# A nanobody against an XRE family regulator

The binder covers a patch of helices and connecting loops on an XRE family transcriptional regulator from the Brucella/Ochrobactrum group, a surface mixing hydrophobic, acidic and basic side chains. All structures and binding effects here are computed, and none is measured.

Target sequence: MEILELLAINLRRIRVARGISQDDLALISGVERAYTGRLERGAMNPTVKTLAKLATALECSVADFFAEPDEEALLRNNLRPGRRGQTDIKE

Starting nanobody: QVQLQESGGGLVQPGGSLRLSCAASGSLSSFDFMGWYRQDPGKGRELVALIGSKGTTGYAGSVKGRFTISRDNAKNTVYLEMSSLKPEDTAVYYCNAREIIGLFGYAEFWGQGTQVTVSS

Folding the sequences together gives this model.
Amino acid sequence: MEILELLAINLRRIRVARGISQDDLALISGVERAYTGRLERGAMNPTVKTLAKLATALECSVADFFAEPDEEALLRNNLRPGRRGQTDIKE
Amino acid sequence: QVQLQESGGGLVQPGGSLRLSCAASGSLSSFDFMGWYRQDPGKGRELVALIGSKGTTGYAGSVKGRFTISRDNAKNTVYLEMSSLKPEDTAVYYCNAREIIGLFGYAEFWGQGTQVTVSS
Repeated sequence: MEILELLAINLRRIRVARGISQDDLALISGVERAYTGRLERGAMNPTVKTLAKLATALECSVADFFAEPDEEALLRNNLRPGRRGQTDIKE
Repeated sequence: QVQLQESGGGLVQPGGSLRLSCAASGSLSSFDFMGWYRQDPGKGRELVALIGSKGTTGYAGSVKGRFTISRDNAKNTVYLEMSSLKPEDTAVYYCNAREIIGLFGYAEFWGQGTQVTVSS
């Protein structure tokens, strides 16, 4: 799995599991909502400092963003192979 | 079964202060995030303040610097200290709690609400 896709799956999973909207995450983390939205679509390569802000806001570790997802997490996030070929992919 | 009970609302003059309390019937340690939302008539609920179990806080821009959220796990209570109150802060304030339940999301609990009215 590509590294930015792995980050996108885990960021969305961790955020959603906490009931935190993208708007709320922006308020807590200080990272722009549009930026976090692109991260969750696999469209941004963030700095380590940006990841640290998000991890603090979500009360998790940066390492959690790179955990290998289980099969249920993949299905729930709807980030399966079809997304890799979707129109939202940007270079 | 978790229940949340708000208290501390009331009528206050502009510039005044209030402290809202939200007592939980269960342990606060089971909640990953708690917060306060408010609602004007005819509008949706908006986030006022959020606090995580590790102490991370976030505030709506309109209340930042005037409101402080805190939690006391020993008393199973979350507080919202409101100062420099404005007429625009008039709303029903709701306590919210969320418990992570793994890959299936979260359990969410709401209080009944407490009215805050700021008028001269």

Numbering is sequential along each chain, not an antibody scheme. Each round alters the current lead, initially the starting nanobody.

## The CDR loops along the target's helices

What is the predicted verdict on Tyr106 to Val, in CDR3, where the tyrosine rests against the target's Ala17 and Gly19? Unfavourable: modelled binding goes down. The variant has no reliable docked position, so its contacts are unknown. Valine may be too short to cover a surface that suits a broad ring.

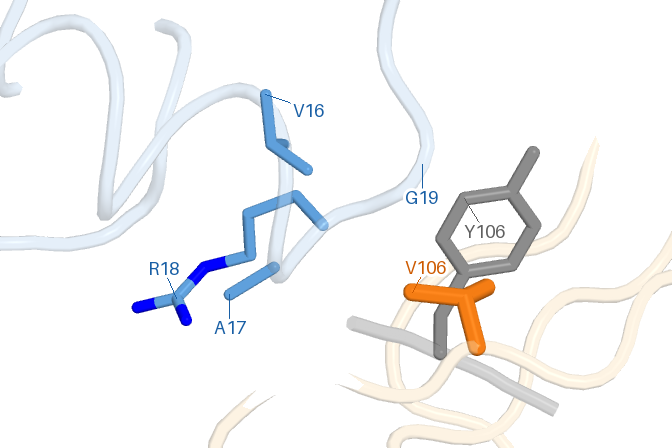
Tyr106 to Val near target Ala17 and Gly19, with the old side chain gray, the new one orange and the target blue. The close-ups each come from a single predicted structure, whose polar contacts are dashed; the text follows the consensus of the predictions, so the two can differ.

Say we combine Lys54 to Ile and Tyr59 to Phe in CDR2 with Tyr106 to Leu. Lys54 packs against and hydrogen bonds to the target's Glu59, Tyr59 grazes its Leu27, and Tyr106 covers its Ala17 and Gly19. Gain, loss or no real change? A predicted loss, again without a dependable pose. All three changes remove polar groups, but none can be singled out.

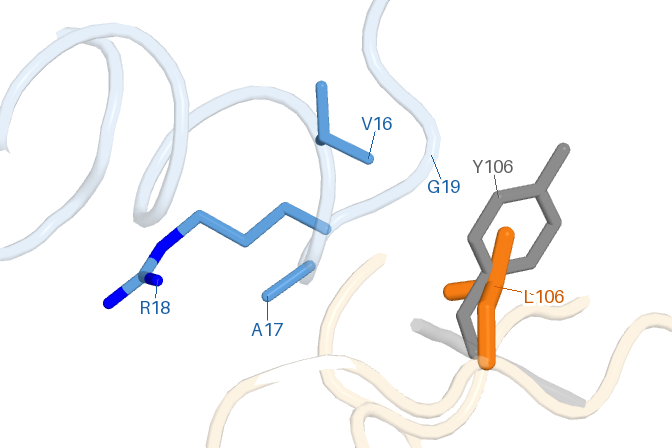
Tyr106 to Leu, overlaid on the earlier pose, near target Ala17 and Gly19.

CDR3's Arg98 lies against the target's Gly19 and hydrogen bonds to its backbone. Would Arg98 to Gly hold on more firmly? No, far less firmly, by prediction. No convincing complex emerges. Glycine removes the entire side chain, which probably leaves a gap and may loosen the base of the loop.

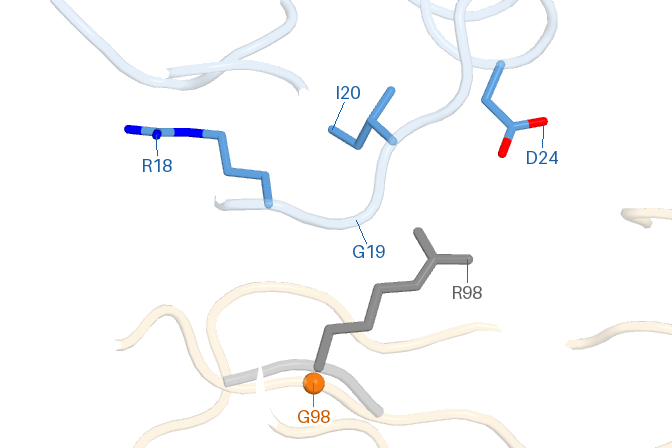
Arg98 to Gly, overlaid on the earlier pose, near target Arg18, Gly19 and Ile20.

Asp32 in CDR1 and Gly52 in CDR2 only brush the target's Glu59. Following Asp32 to Asn and Gly52 to Asn, how does the binder compare? It is predicted to bind better, and becomes the current lead. Asn32 hydrogen bonds to Glu59, while Asn52 packs against that glutamate and bonds to the backbone of target Thr56. The pose shifts, and the binder's Lys54 loses its hold on Glu59. Removing a negative charge near an acid and adding a hydrogen bond donor could both help, though their shares are unknown.

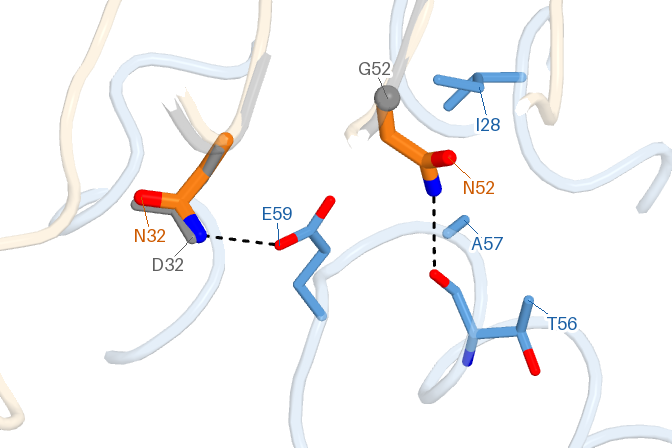
Asp32 to Asn and Gly52 to Asn near target Thr56 and Glu59, with the old binder overlaid on the new pose.

How does a variant with Phe33 to Ile, Tyr106 to Phe and Phe109 to Ser stack up? CDR1's Phe33 nestles against the target's Arg18, Ile20, Ile28 and Leu58, Tyr106 now lies on its Arg18 and Gly19, and CDR3's Phe109 has no lasting contact. The prediction puts it far behind, with no trustworthy pose. Losing the well-packed ring at 33 is a plausible cause, but the other changes could contribute.

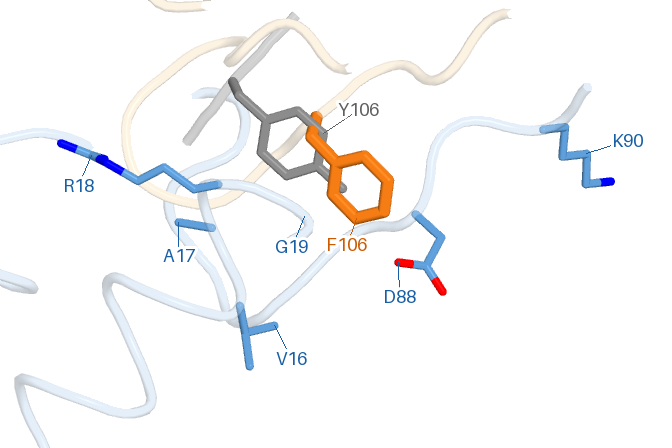
Tyr106 to Phe near target Ala17, Arg18 and Gly19.

What verdict would you give Tyr59 to Trp, where the binder's tyrosine just skims target Leu27? Unfavourable: expected binding falls. Tryptophan skims the same leucine, so the larger ring adds no packing. The contacts don't explain the drop.

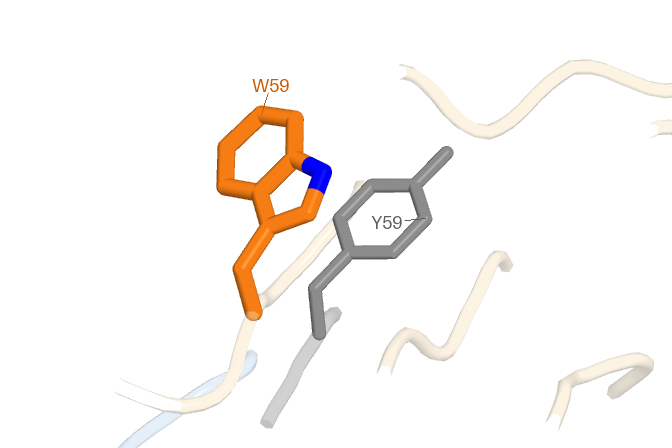
Tyr59 to Trp, with no target residue close enough to be drawn.

## CDR3 and the hydrophobic patch beside CDR1

Say we make Phe104 to Tyr in CDR3, where the ring leans on the target's Arg76 and Leu79. Gain, loss or neither? A predicted gain, and the change is kept. Tyr104 packs against and hydrogen bonds to target Asp70. The added hydroxyl likely gives the ring a polar anchor on this charged stretch.

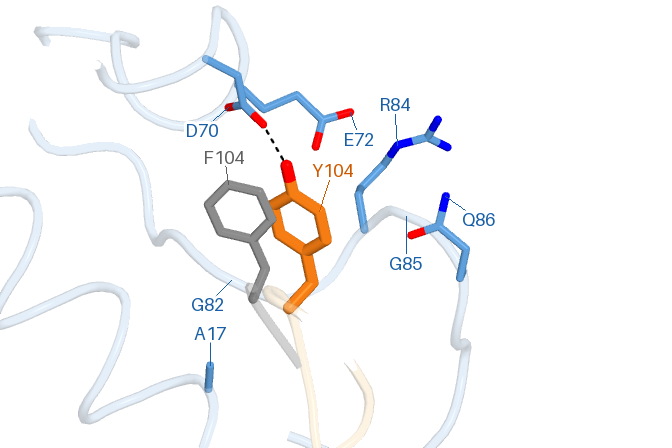
Phe104 to Tyr near target Asp70 and Glu72.

Would Arg98 to Lys grip more firmly, given that the arginine hydrogen bonds to the backbone of target Gly19? Yes, more firmly in the model, and this becomes the current lead. Lysine packs against Gly19 without the hydrogen bond, so that bond appears dispensable. Taken with the glycine result, this suggests the site wants a long side chain, perhaps a positive one, and fits the slimmer lysine better.

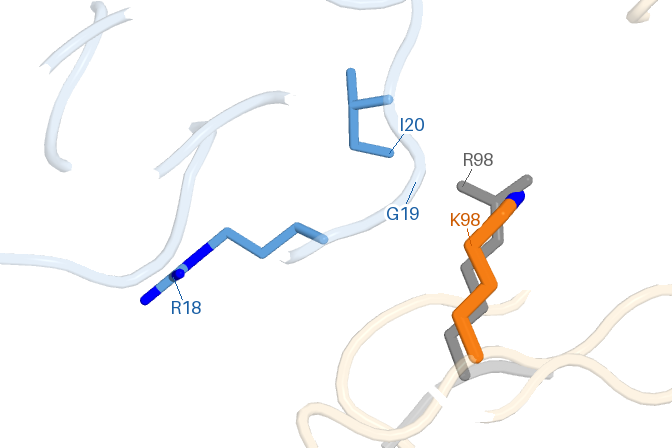
Arg98 to Lys near target Arg18, Gly19 and Ile20.

The binder's Phe33 sits against target Arg18, Ile20 and Leu58. Following Phe33 to Tyr, how does binding compare? It is predicted to be far worse. Yet the tyrosine packs on Arg18, Ile20 and Ile28 and hydrogen bonds to the backbone of target Ala57 and Leu58, while the binder's Asn52 picks up Ile28. The contacts alone don't account for the loss. Burying a hydroxyl in this snug, largely hydrophobic spot may cost more than the bonds repay.

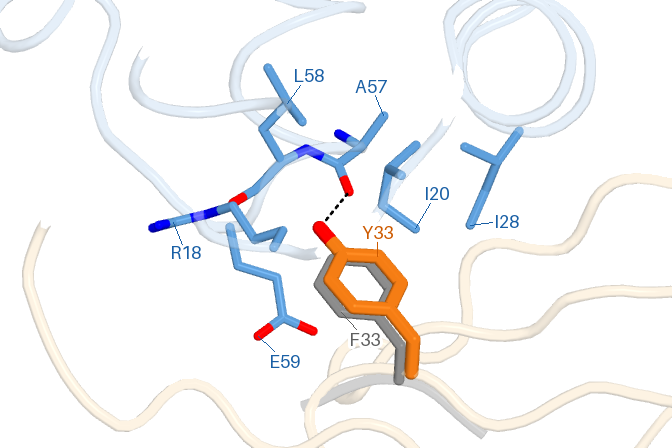
Phe33 to Tyr among target Arg18, Ile20, Ile28, Ala57 and Leu58.

How does Gly102 to Ser stack up, at a CDR3 position in glancing contact with target Ala17? Roughly level in predicted binding, so the current lead stays. Serine finds no steady partner, although the binder's Thr56 settles against target Ile28. The position probably has room for a small side chain and little use for one.

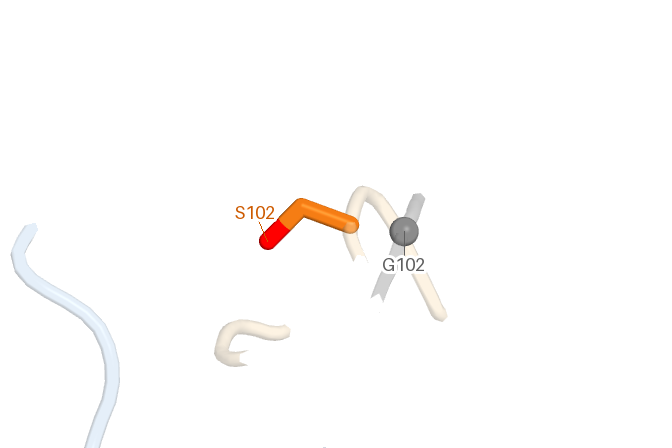
Gly102 to Ser, with no target residue near enough to be shown.

## The rim of the interface

What is the verdict on Thr56 to His in the binder's CDR2, where the threonine lightly touches the target's Ile28 and the target's own Thr56? Strongly unfavourable: computed binding drops a long way. Histidine packs on target Thr56, and the binder's Asn52 meets Ile28. Those contacts don't explain the fall, though the bulkier ring may crowd the loop.

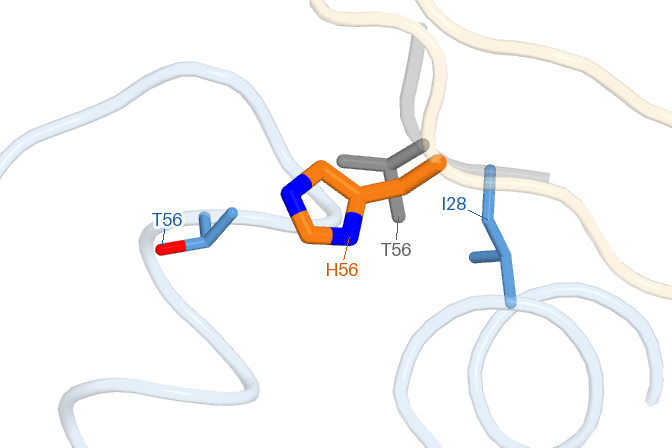
Binder Thr56 to His near target Ile28 and Thr56.

Say we try Leu103 to Ala in CDR3, where the leucine's backbone hydrogen bonds to target Arg13. Gain, loss or no real change? No real change is predicted, and the current lead stands. Alanine only grazes Arg13 and Ala17, suggesting that neither the leucine's bulk nor that bond contributes much.

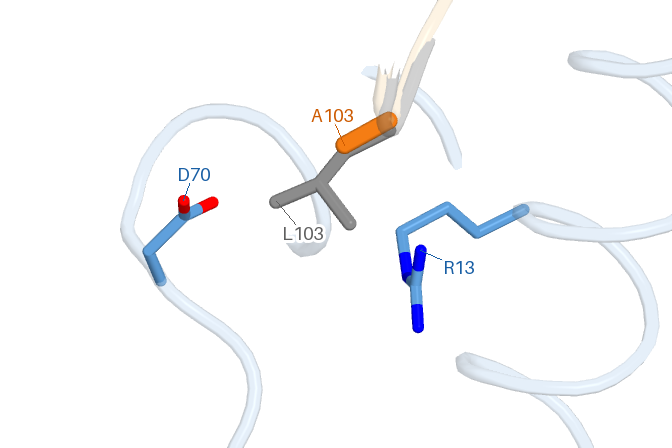
Leu103 to Ala near target Arg13 and Asp70.

Would Leu103 to Asn, at that same backbone contact with Arg13, hold more firmly? No, about as firmly as before, according to the model, so leucine stays for the next round. Asparagine also just brushes target Arg13 and Ala17. A neutral polar group seems to find nothing useful here.

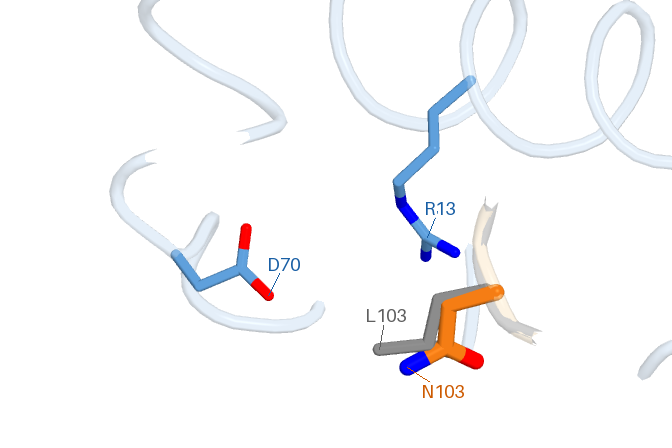
Leu103 to Asn near target Arg13 and Asp70.

Following Ile101 to Val, Leu103 to Glu and Gly105 to Ser, how does the binder compare? In this CDR3 stretch, Ile101 has no stable contact, Leu103 bonds to target Arg13 through its backbone, and Gly105 skims target Ala17. The variant is predicted to bind better, and all three changes carry forward. Glu103 forms a salt bridge with Arg13, despite lying near the target's negative Asp70. Val101 and Ser105 engage no more than their predecessors, and the binder's Asn52 gains packing on target Ile28. The salt bridge is an appealing explanation, since alanine and asparagine could not form it, but glutamate is not tested alone.

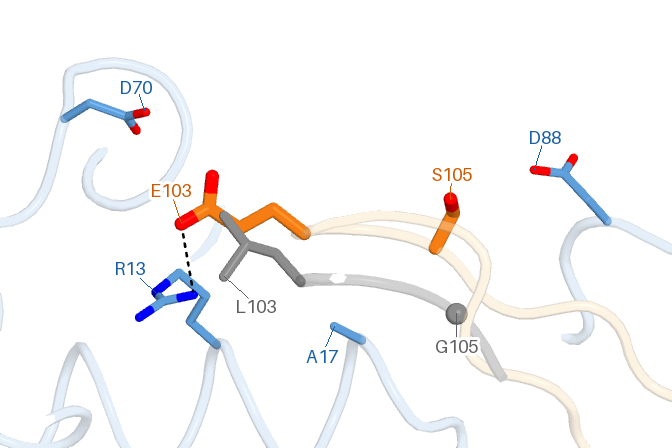
Leu103 to Glu and Gly105 to Ser near target Arg13, Ala17 and Asp70.

How does Tyr104 to Lys with Tyr106 to Lys stack up? Tyr104 packs on the target's Arg13, Glu72, Ala73 and Arg76 and hydrogen bonds to Asp70. Tyr106 covers target Ala17, Arg18 and Gly19, bonding to the backbone of Gly85 and, through its own backbone, to Thr87. The pair lands far behind in predicted binding. The pose shifts, Lys104 forms salt bridges with Asp70 and Glu72, and Lys106 keeps only Gly19. The binder's Glu103 is no longer near Asp70, yet the improved charge pairing apparently cannot replace the rings' broad packing. Neither change can be blamed alone.

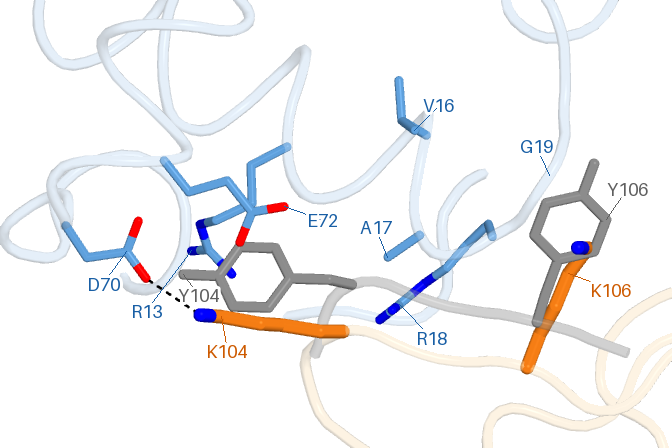
Tyr104 to Lys and Tyr106 to Lys near target Arg13, Gly19, Asp70 and Glu72.

What verdict would you give Phe109 to Gln, where the binder's ring makes only fleeting contact with target Ile89? Unfavourable: predicted binding goes down. Glutamine holds no steady contact. So faint a touch hardly explains the loss, and the ring may instead support CDR3's shape.

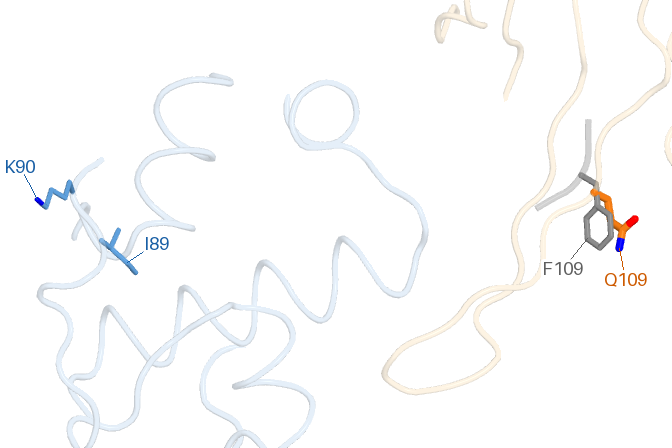
Phe109 to Gln near target Ile89 and Lys90.

## The whole interface

The best design carries Asp32 to Asn, Gly52 to Asn, Arg98 to Lys, Ile101 to Val, Leu103 to Glu, Phe104 to Tyr and Gly105 to Ser. It is predicted to bind far better than the starting nanobody, with a confidently modelled interface.

Its sequence: QVQLQESGGGLVQPGGSLRLSCAASGSLSSFNFMGWYRQDPGKGRELVALINSKGTTGYAGSVKGRFTISRDNAKNTVYLEMSSLKPEDTAVYYCNAKEIVGEYSYAEFWGQGTQVTVSS

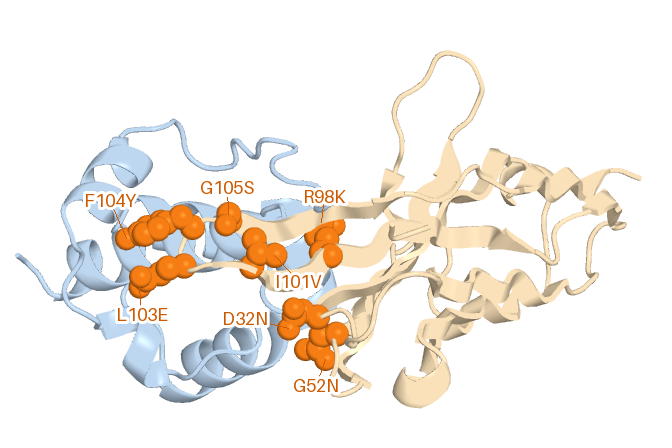
The final complex, with the target pale blue, the binder pale orange and the side chains that differ from the start as orange spheres.

The predictions favor a plain phenylalanine at binder position 33, against the target's Arg18, Ile20 and Leu58. Beside it, they favor neutral hydrogen bonding side chains, with Asn32, Asn52 and Ser53 gathered around target Glu59. In CDR3, they favor lysine at 98 and tyrosine at 106 over target Gly19, and tyrosine at 104 reaching target Asp70. Position 103 is tolerant, and an acid facing target Arg13 may help.

The same predictions argue against a hydroxyl on the ring at binder position 33, histidine at 56, tryptophan at 59, glycine at 98, valine at 106 and glutamine at 109, or trading both CDR3 tyrosines for lysines. On this surface, new hydrogen bonds and salt bridges seem to pay only when the packing around them still fits.